Researcher: The site on YugN, an uncharacterized Bacillus subtilis protein, mixes greasy leucine and phenylalanine side chains with glutamines, a serine and a glutamate. A binder has to cover the former while replacing the water that hydrogen-bonds to the latter.

The target sequence is: MIPIPSAIDGQSFLLQELEQVMKPLGYVINGGWEYDHGYFDYKIDDRDGYLFLRIPVNAVQGSLDERGAAVRIGTPFMLRQVFQADVDDHAEGGPFQSLFNQFSEPERRDAEIDPAFLDIGASLVKELEDVLLH

The starting nanobody is: QVQLVESGGGLVQAGGSLRLSCAASGSTSSIKYIGWYRQAPGKQRELVAAIVITGNTFYGDFVKGRFTISRGNAKNTVYLQMNSLSVEDTAVYYCAAKQTVRLDGPPNYWGQGTQVTVSS

Predicted starting complex, target first:
């Protein structure tokens, strides 16, 4: 994975307001296992595994599934995941859980990211900075 | 560009209730949060309650369910219903507004404040 430094790192938001800003921009929420952290993911490419820009969030007030939850953004990073699908019967846990299970399998490994995609990731992060900090 | 005007403060006996109002005017379309802060003598300002434009609310820990923030039908008026008041609630109450969805940092606009005094 490759970190992308950003001024949004360490900033706090009400989760519902953050969702209302980021979902229209193409991000999908992926929850953590205990409601105290999660990710906003932007899928950049899927021709050779999944390439994501991932925006980590951690709960600072409430749980991620509660109304009024507050979160802090961590350091954005890019990740390409190449995996061999071995679908568990747990895949019935919904879209976010199913995607998460695919990425957490032991056969998964980080792949090299083409430098051209790094420019795309940086541009996406700059868009987030403009929208979230202004 | 945004003006905030508080009303509804005054003297009330302990256990009583007050309703504060804040009217916002000017360039209000840019406001993301509007809420109430208070400052007791010798203390720093502290958040009492805030409401976002989407209706979500946030309260300071000391509120413990006694206060309720709400928005009027016109969206330019915010109310703070204060119940079960005690002497420790005596303070100047300020309406404040914020132009970003970011929670960090101070509000962009402040009202003049309204005094709330709770007598025992």

Numbering runs sequentially along each chain, with no antibody scheme. How are mutants of the nanobody judged?

Modeller: Each is built on the current lead and compared with it. All structures and outcomes here come from computation, and none from experiment.

Researcher: What does Asn56Gln/Asp104His do to the starting design?

Modeller: It is inferior by the score. It lengthens a CDR2 amide and removes a CDR3 negative charge, but neither the start nor the mutant has a reliable placement on the target, so contacts cannot explain the result.

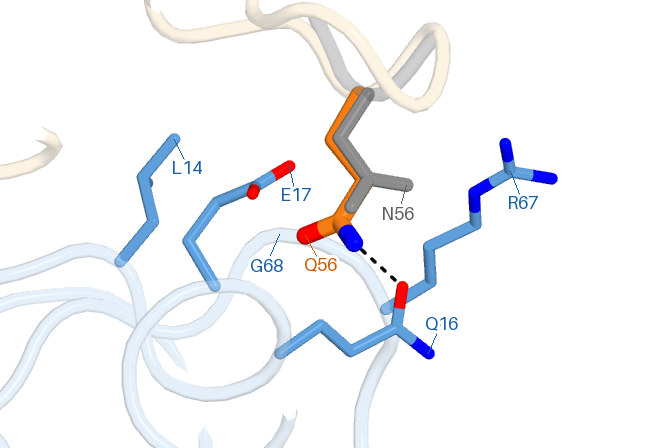
Asn56Gln is shown near target Leu14, Gln16 and Glu17, with the old side chain gray, the new one orange and target residues blue. Throughout, dashed lines are the polar contacts of just the one model drawn; only those that persist from model to model count as bonds in the text.

Researcher: And Asn56Ser alone?

Modeller: Predicted binding is about the same. The shorter polar side chain leaves the binding mode uncertain, and the start remains the current lead.

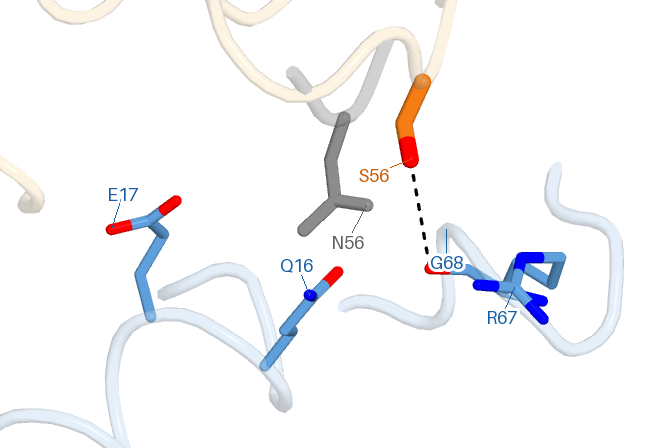
Asn56Ser is shown with target Gln16, Glu17 and Arg67.

Researcher: What about Thr54Arg/Asp104Asn?

Modeller: It is roughly level by the score and is not kept. Both mutations make the binder more positive, yet no dependable complex emerges.

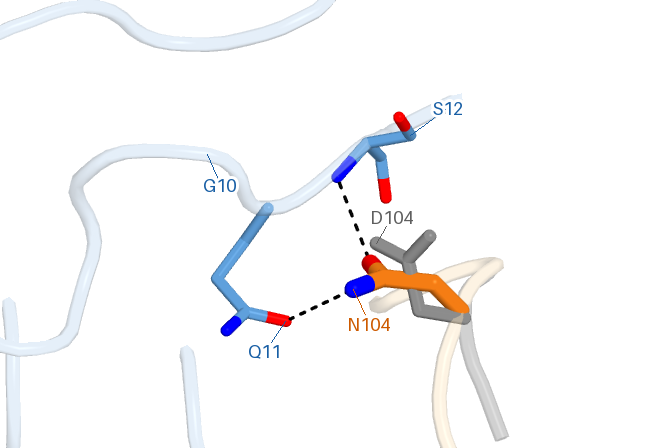
Asp104Asn is shown with target Gly10, Gln11 and Ser12.

Researcher: How does Thr54Ser/Arg102Gly fare?

Modeller: Predicted binding is stronger, and this becomes the current lead. The nanobody now has a credible placement, with Ser54 in CDR2 hydrogen-bonding to Glu17 on a target helix and Gly102 in CDR3 grazing target Ser12 and Phe13. Smaller side chains may let the loops settle, though neither mutation can be credited separately.

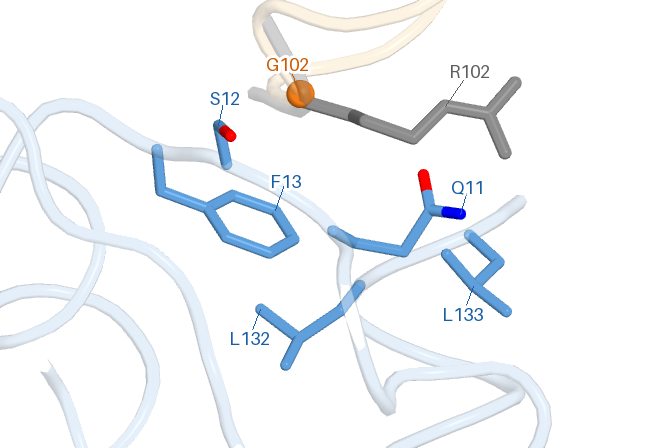
Arg102Gly is shown with target Ser12, Phe13 and Leu133.

Researcher: What happens with Asp104Phe?

Modeller: Predicted binding is far weaker. Binder Asp104 lies against target Gln11 and Ser12, hydrogen-bonding to that serine's backbone and side chain. A phenyl ring can make neither bond, which probably explains why the placement becomes unreliable.

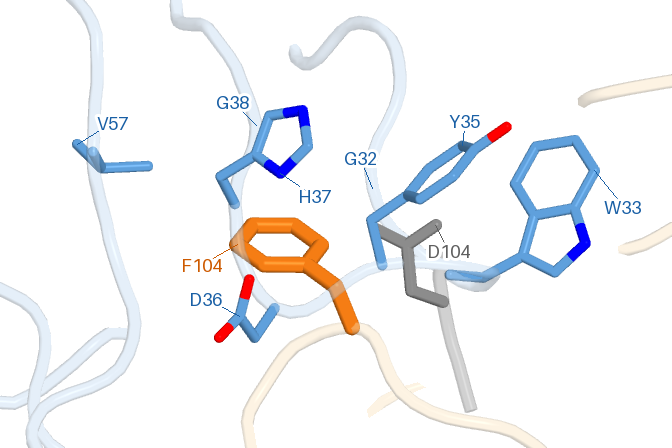
Asp104Phe is shown with target Trp33, Tyr35 and His37, with the old binder laid onto the new pose.

Researcher: And Phe58Tyr?

Modeller: It is superior by the score and is carried forward. In CDR2, Phe58 rests on target Leu14. Tyrosine keeps that contact, reaches target Gln61 and Ala70, and hydrogen-bonds to Gln61, so a ring with a hydroxyl seems to suit this partly polar patch. Elsewhere, binder Lys32 gains a hydrogen bond to the backbone of target His134.

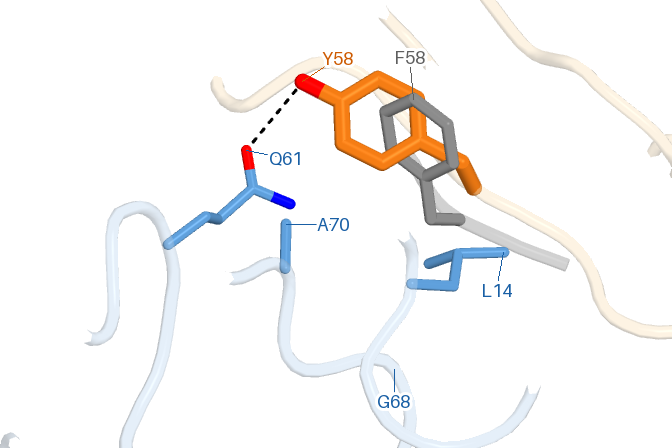
Phe58Tyr is shown with target Leu14, Gln61 and Ala70.

Researcher: What does Lys32Asn/Leu103Lys do?

Modeller: It is far inferior by the score, with no trustworthy placement. In the current lead, Lys32 in CDR1 reaches target His134, while Leu103 in CDR3 pairs its backbone with target Ser12 and leans on Ser12 and Phe13. Asparagine may be too short, or a charge unwelcome beside the target's ring, or both.

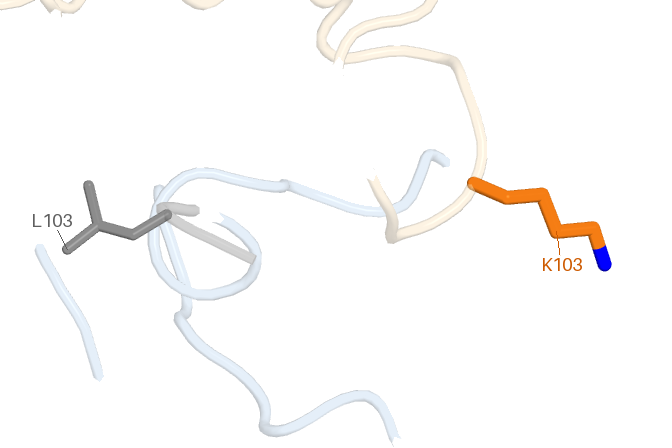
Leu103Lys is shown with the old binder laid onto the new pose and no target residue close enough to draw.

Researcher: How about Thr100Ile/Gly102Ile?

Modeller: Predicted binding is much weaker. Binder Thr100 sits against target His134, and Gly102 skims the target strand. Two bulky, branched replacements may distort CDR3, but the mutant's position is too uncertain to confirm that.

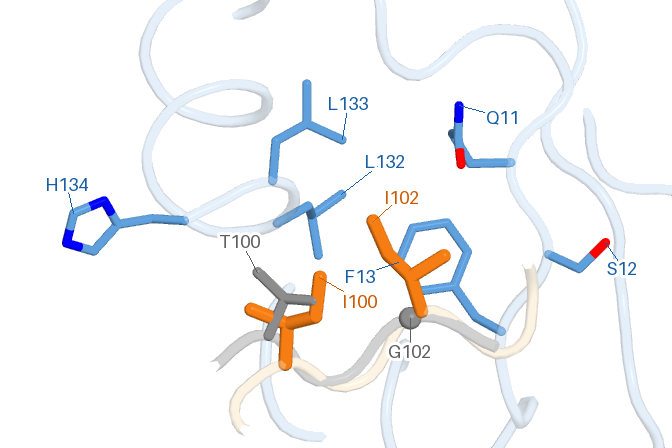
Thr100Ile/Gly102Ile is shown with target Phe13, Leu133 and His134.

Researcher: And Ser54Thr/Gly102Pro?

Modeller: By the score it is far inferior, and the binding mode is no longer clear. Threonine adds a methyl where Ser54 bonds to target Glu17, and proline stiffens the loop beside target Ser12 and Phe13. Either could be responsible.

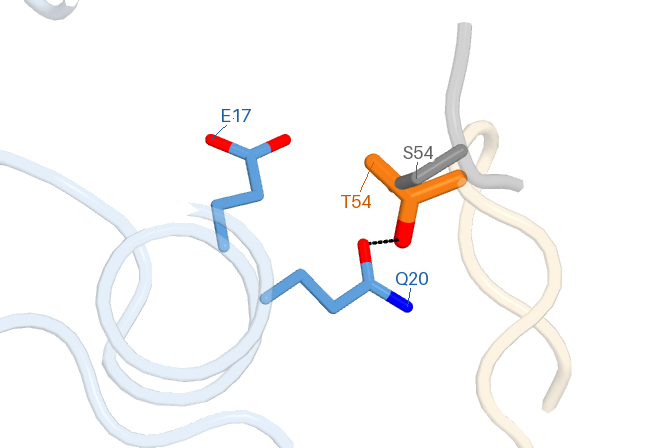
Ser54Thr is shown with target Glu17 and Gln20.

Researcher: What comes of Tyr58Val?

Modeller: Predicted binding is essentially unchanged, so tyrosine stays. Valine still touches target Leu14 but gives up Gln61 and Ala70. New contacts from binder Asn56 to target Gln16 and binder Leu103 to target Leu14 may compensate. The ring appears dispensable.

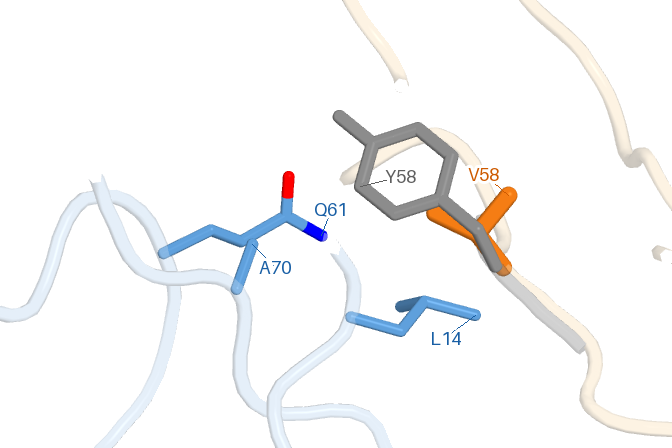
Tyr58Val is shown with target Leu14, Gln61 and Ala70.

Researcher: How does Asn56Ser/Gly102Arg compare?

Modeller: It is inferior by the score. Binder Asn56 hydrogen-bonds to target Glu17 and Gln20, whereas serine bonds to Gln16 and Glu17. Arg102 lies against target Phe13, so a large residue can fit there. However, binder Lys32 loses its bond to target His134, and binder Tyr59 and Asp61 lose contacts with target Gln61, which may outweigh the added packing.

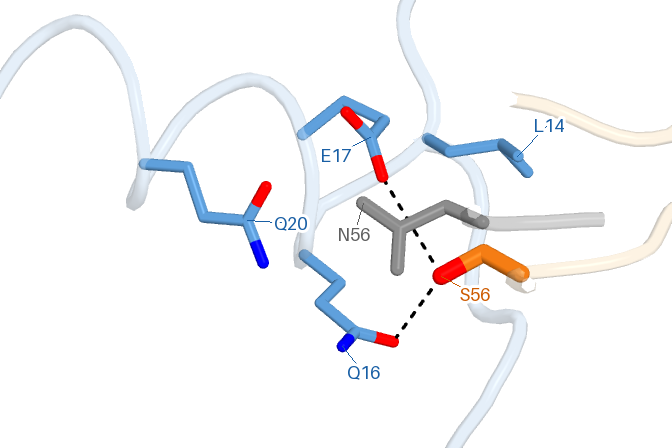
Asn56Ser is shown with target Gln16, Glu17 and Gln20.

Researcher: What about Gly102Ile/Leu103Ile?

Modeller: Predicted binding is weaker. Ile102 presses on target Gln11 and Phe13, and Ile103 keeps the leucine's contacts while adding target Leu14 and Ala70. Yet binder Asp104 loses its bond to the backbone of target Ser12, and the Lys32 bond goes too. The extra hydrophobic contact seems not to repay those losses.

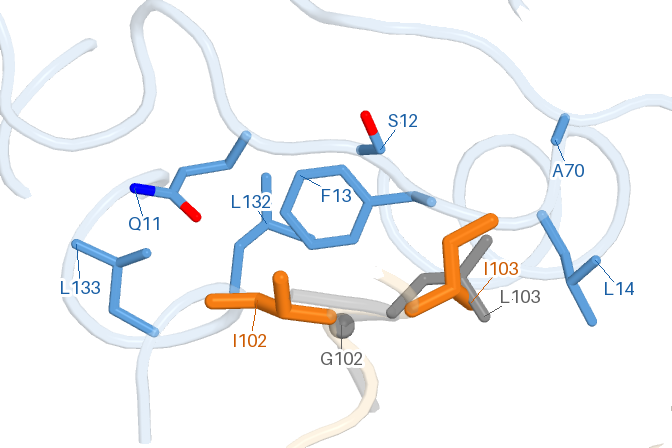
Gly102Ile/Leu103Ile is shown with target Gln11, Ser12, Phe13 and Leu14.

Researcher: And Ser54Lys/Thr57Lys?

Modeller: It is slightly inferior by the score. Lys54 bonds to target Gln20 in place of Glu17, while Lys57, like the threonine, only brushes the target. Binder Asn56 trades target Glu17 and Gln20 for Gln16. Neither new charge forms a salt bridge, and the rearranged network may be a little poorer.

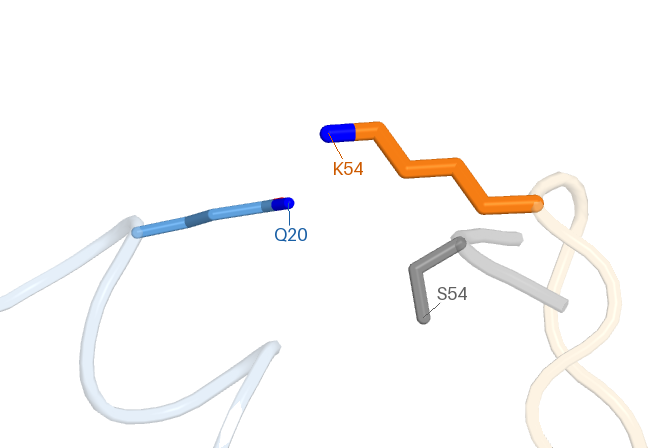
Ser54Lys is shown with target Gln20, with the old binder laid onto the new pose.

Researcher: What does Asn56His/Thr100Gln give?

Modeller: Weaker predicted binding. His56 bonds to target Gln16 and Glu17, leaving Gln20, and binder position 100 shifts from target His134 to Leu133. Binder Tyr58 loses its hold on target Gln61, and Lys32 its bond, so the cost may lie partly away from the mutations.

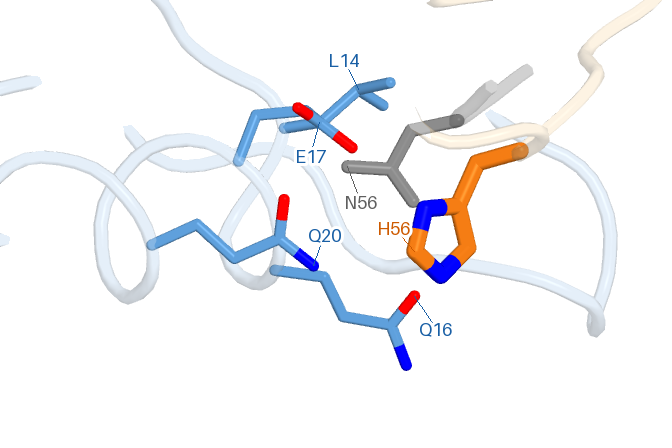
Asn56His is shown with target Gln16, Glu17 and Gln20.

Researcher: And Asn56Ser/Thr100Asn?

Modeller: Predicted binding is slightly weaker. Ser56 again swaps target Gln20 for Gln16, while Asn100 leaves target His134 and hydrogen-bonds to the backbone of Leu133. That gain may not quite cover losses elsewhere, including the Lys32 bond and binder Val101's contact with target Glu17.

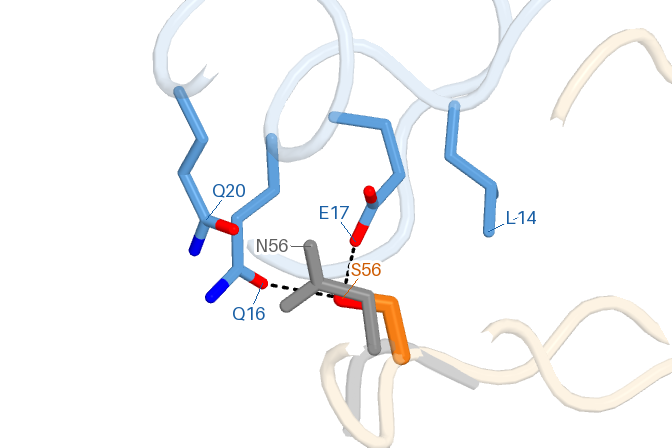
Asn56Ser is shown with target Leu14, Gln16, Glu17 and Gln20.

Researcher: What does Gly102Pro do?

Modeller: It is far inferior by the score, and the nanobody cannot be placed with confidence. Glycine makes little contact with target Ser12 and Phe13, so the likelier cause is proline's restriction of the loop backbone in this sequence context.

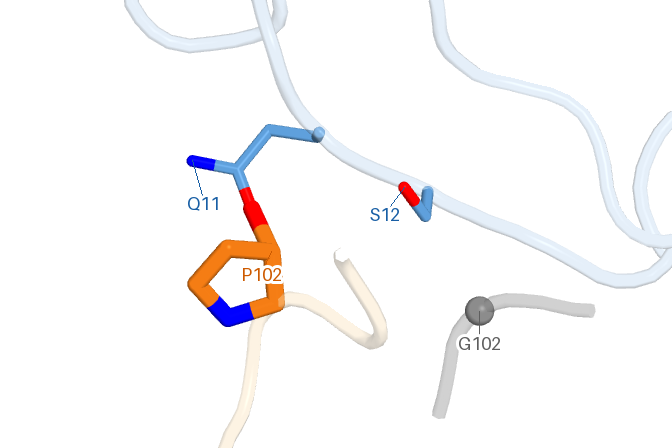
Gly102Pro is shown with target Gln11 and Ser12, with the old binder laid onto the new pose.

Researcher: And Val52Phe/Gly102Pro?

Modeller: Predicted binding is far stronger, making this the current lead. In CDR2, Val52 scarcely reaches target Glu17, whereas phenylalanine lies against Leu14 and Glu17. Pro102 now nestles among target Gln11, Phe13 and Leu133. Binder Val101 gains packing and a backbone-to-backbone hydrogen bond with target Leu132, and binder Thr100 meets target Leu133. The Lys32 bond is lost, so it is evidently not essential.

Only Phe52 separates this mutant from Gly102Pro alone, and it may steady a placement in which the rigid loop fits. Its effect without proline is unknown.

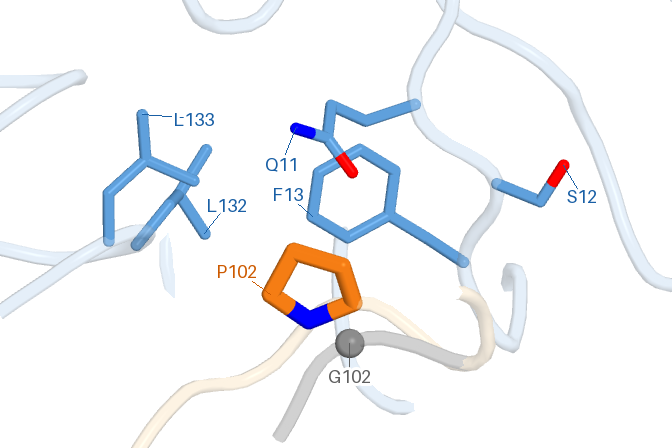
Gly102Pro is shown with target Gln11, Phe13, Leu132 and Leu133.

Researcher: Which design ranks highest overall?

Modeller: That one, which is Val52Phe/Thr54Ser/Phe58Tyr/Arg102Pro relative to the start. It is far superior to the start by the score, and its interface is confidently predicted.

Its sequence is: QVQLVESGGGLVQAGGSLRLSCAASGSTSSIKYIGWYRQAPGKQRELVAAIFISGNTYYGDFVKGRFTISRGNAKNTVYLQMNSLSVEDTAVYYCAAKQTVPLDGPPNYWGQGTQVTVSS

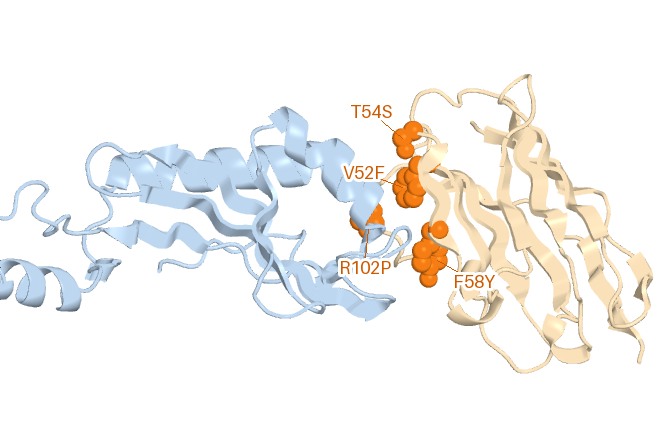
The whole final complex shows the target in pale blue and the binder in pale orange, with side chains that differ from the start as orange spheres.

Researcher: So what does this target want from a binder?

Modeller: The predictions favor an interface shared between CDR2 and CDR3. In CDR2, they favor an aromatic ring at 52 over target Leu14 and Glu17, with compact polar residues along the helix: Ser54 for target Glu17, and Asn56 for target Glu17 and Gln20. Position 58 covers target Leu14, where tyrosine also bonds to Gln61 and outranks phenylalanine, although valine does about as well.

In CDR3, they favor backbone hydrogen bonds from Val101 to target Leu132 and from Leu103 to target Ser12, with nonpolar side chains around target Phe13. Thr100 meets target Leu133, and Asp104 supplies a hydrogen-bond acceptor for target Ser12. Proline at 102 is favored only alongside Phe52, and with Val52, glycine ranks best among these mutants.

They disfavor phenylalanine at 104 and, less certainly because those mutations come in pairs, lysine at 103 and isoleucines at both 100 and 102. Added packing that displaces the hydrogen bonds to the target's strands is generally not rewarded.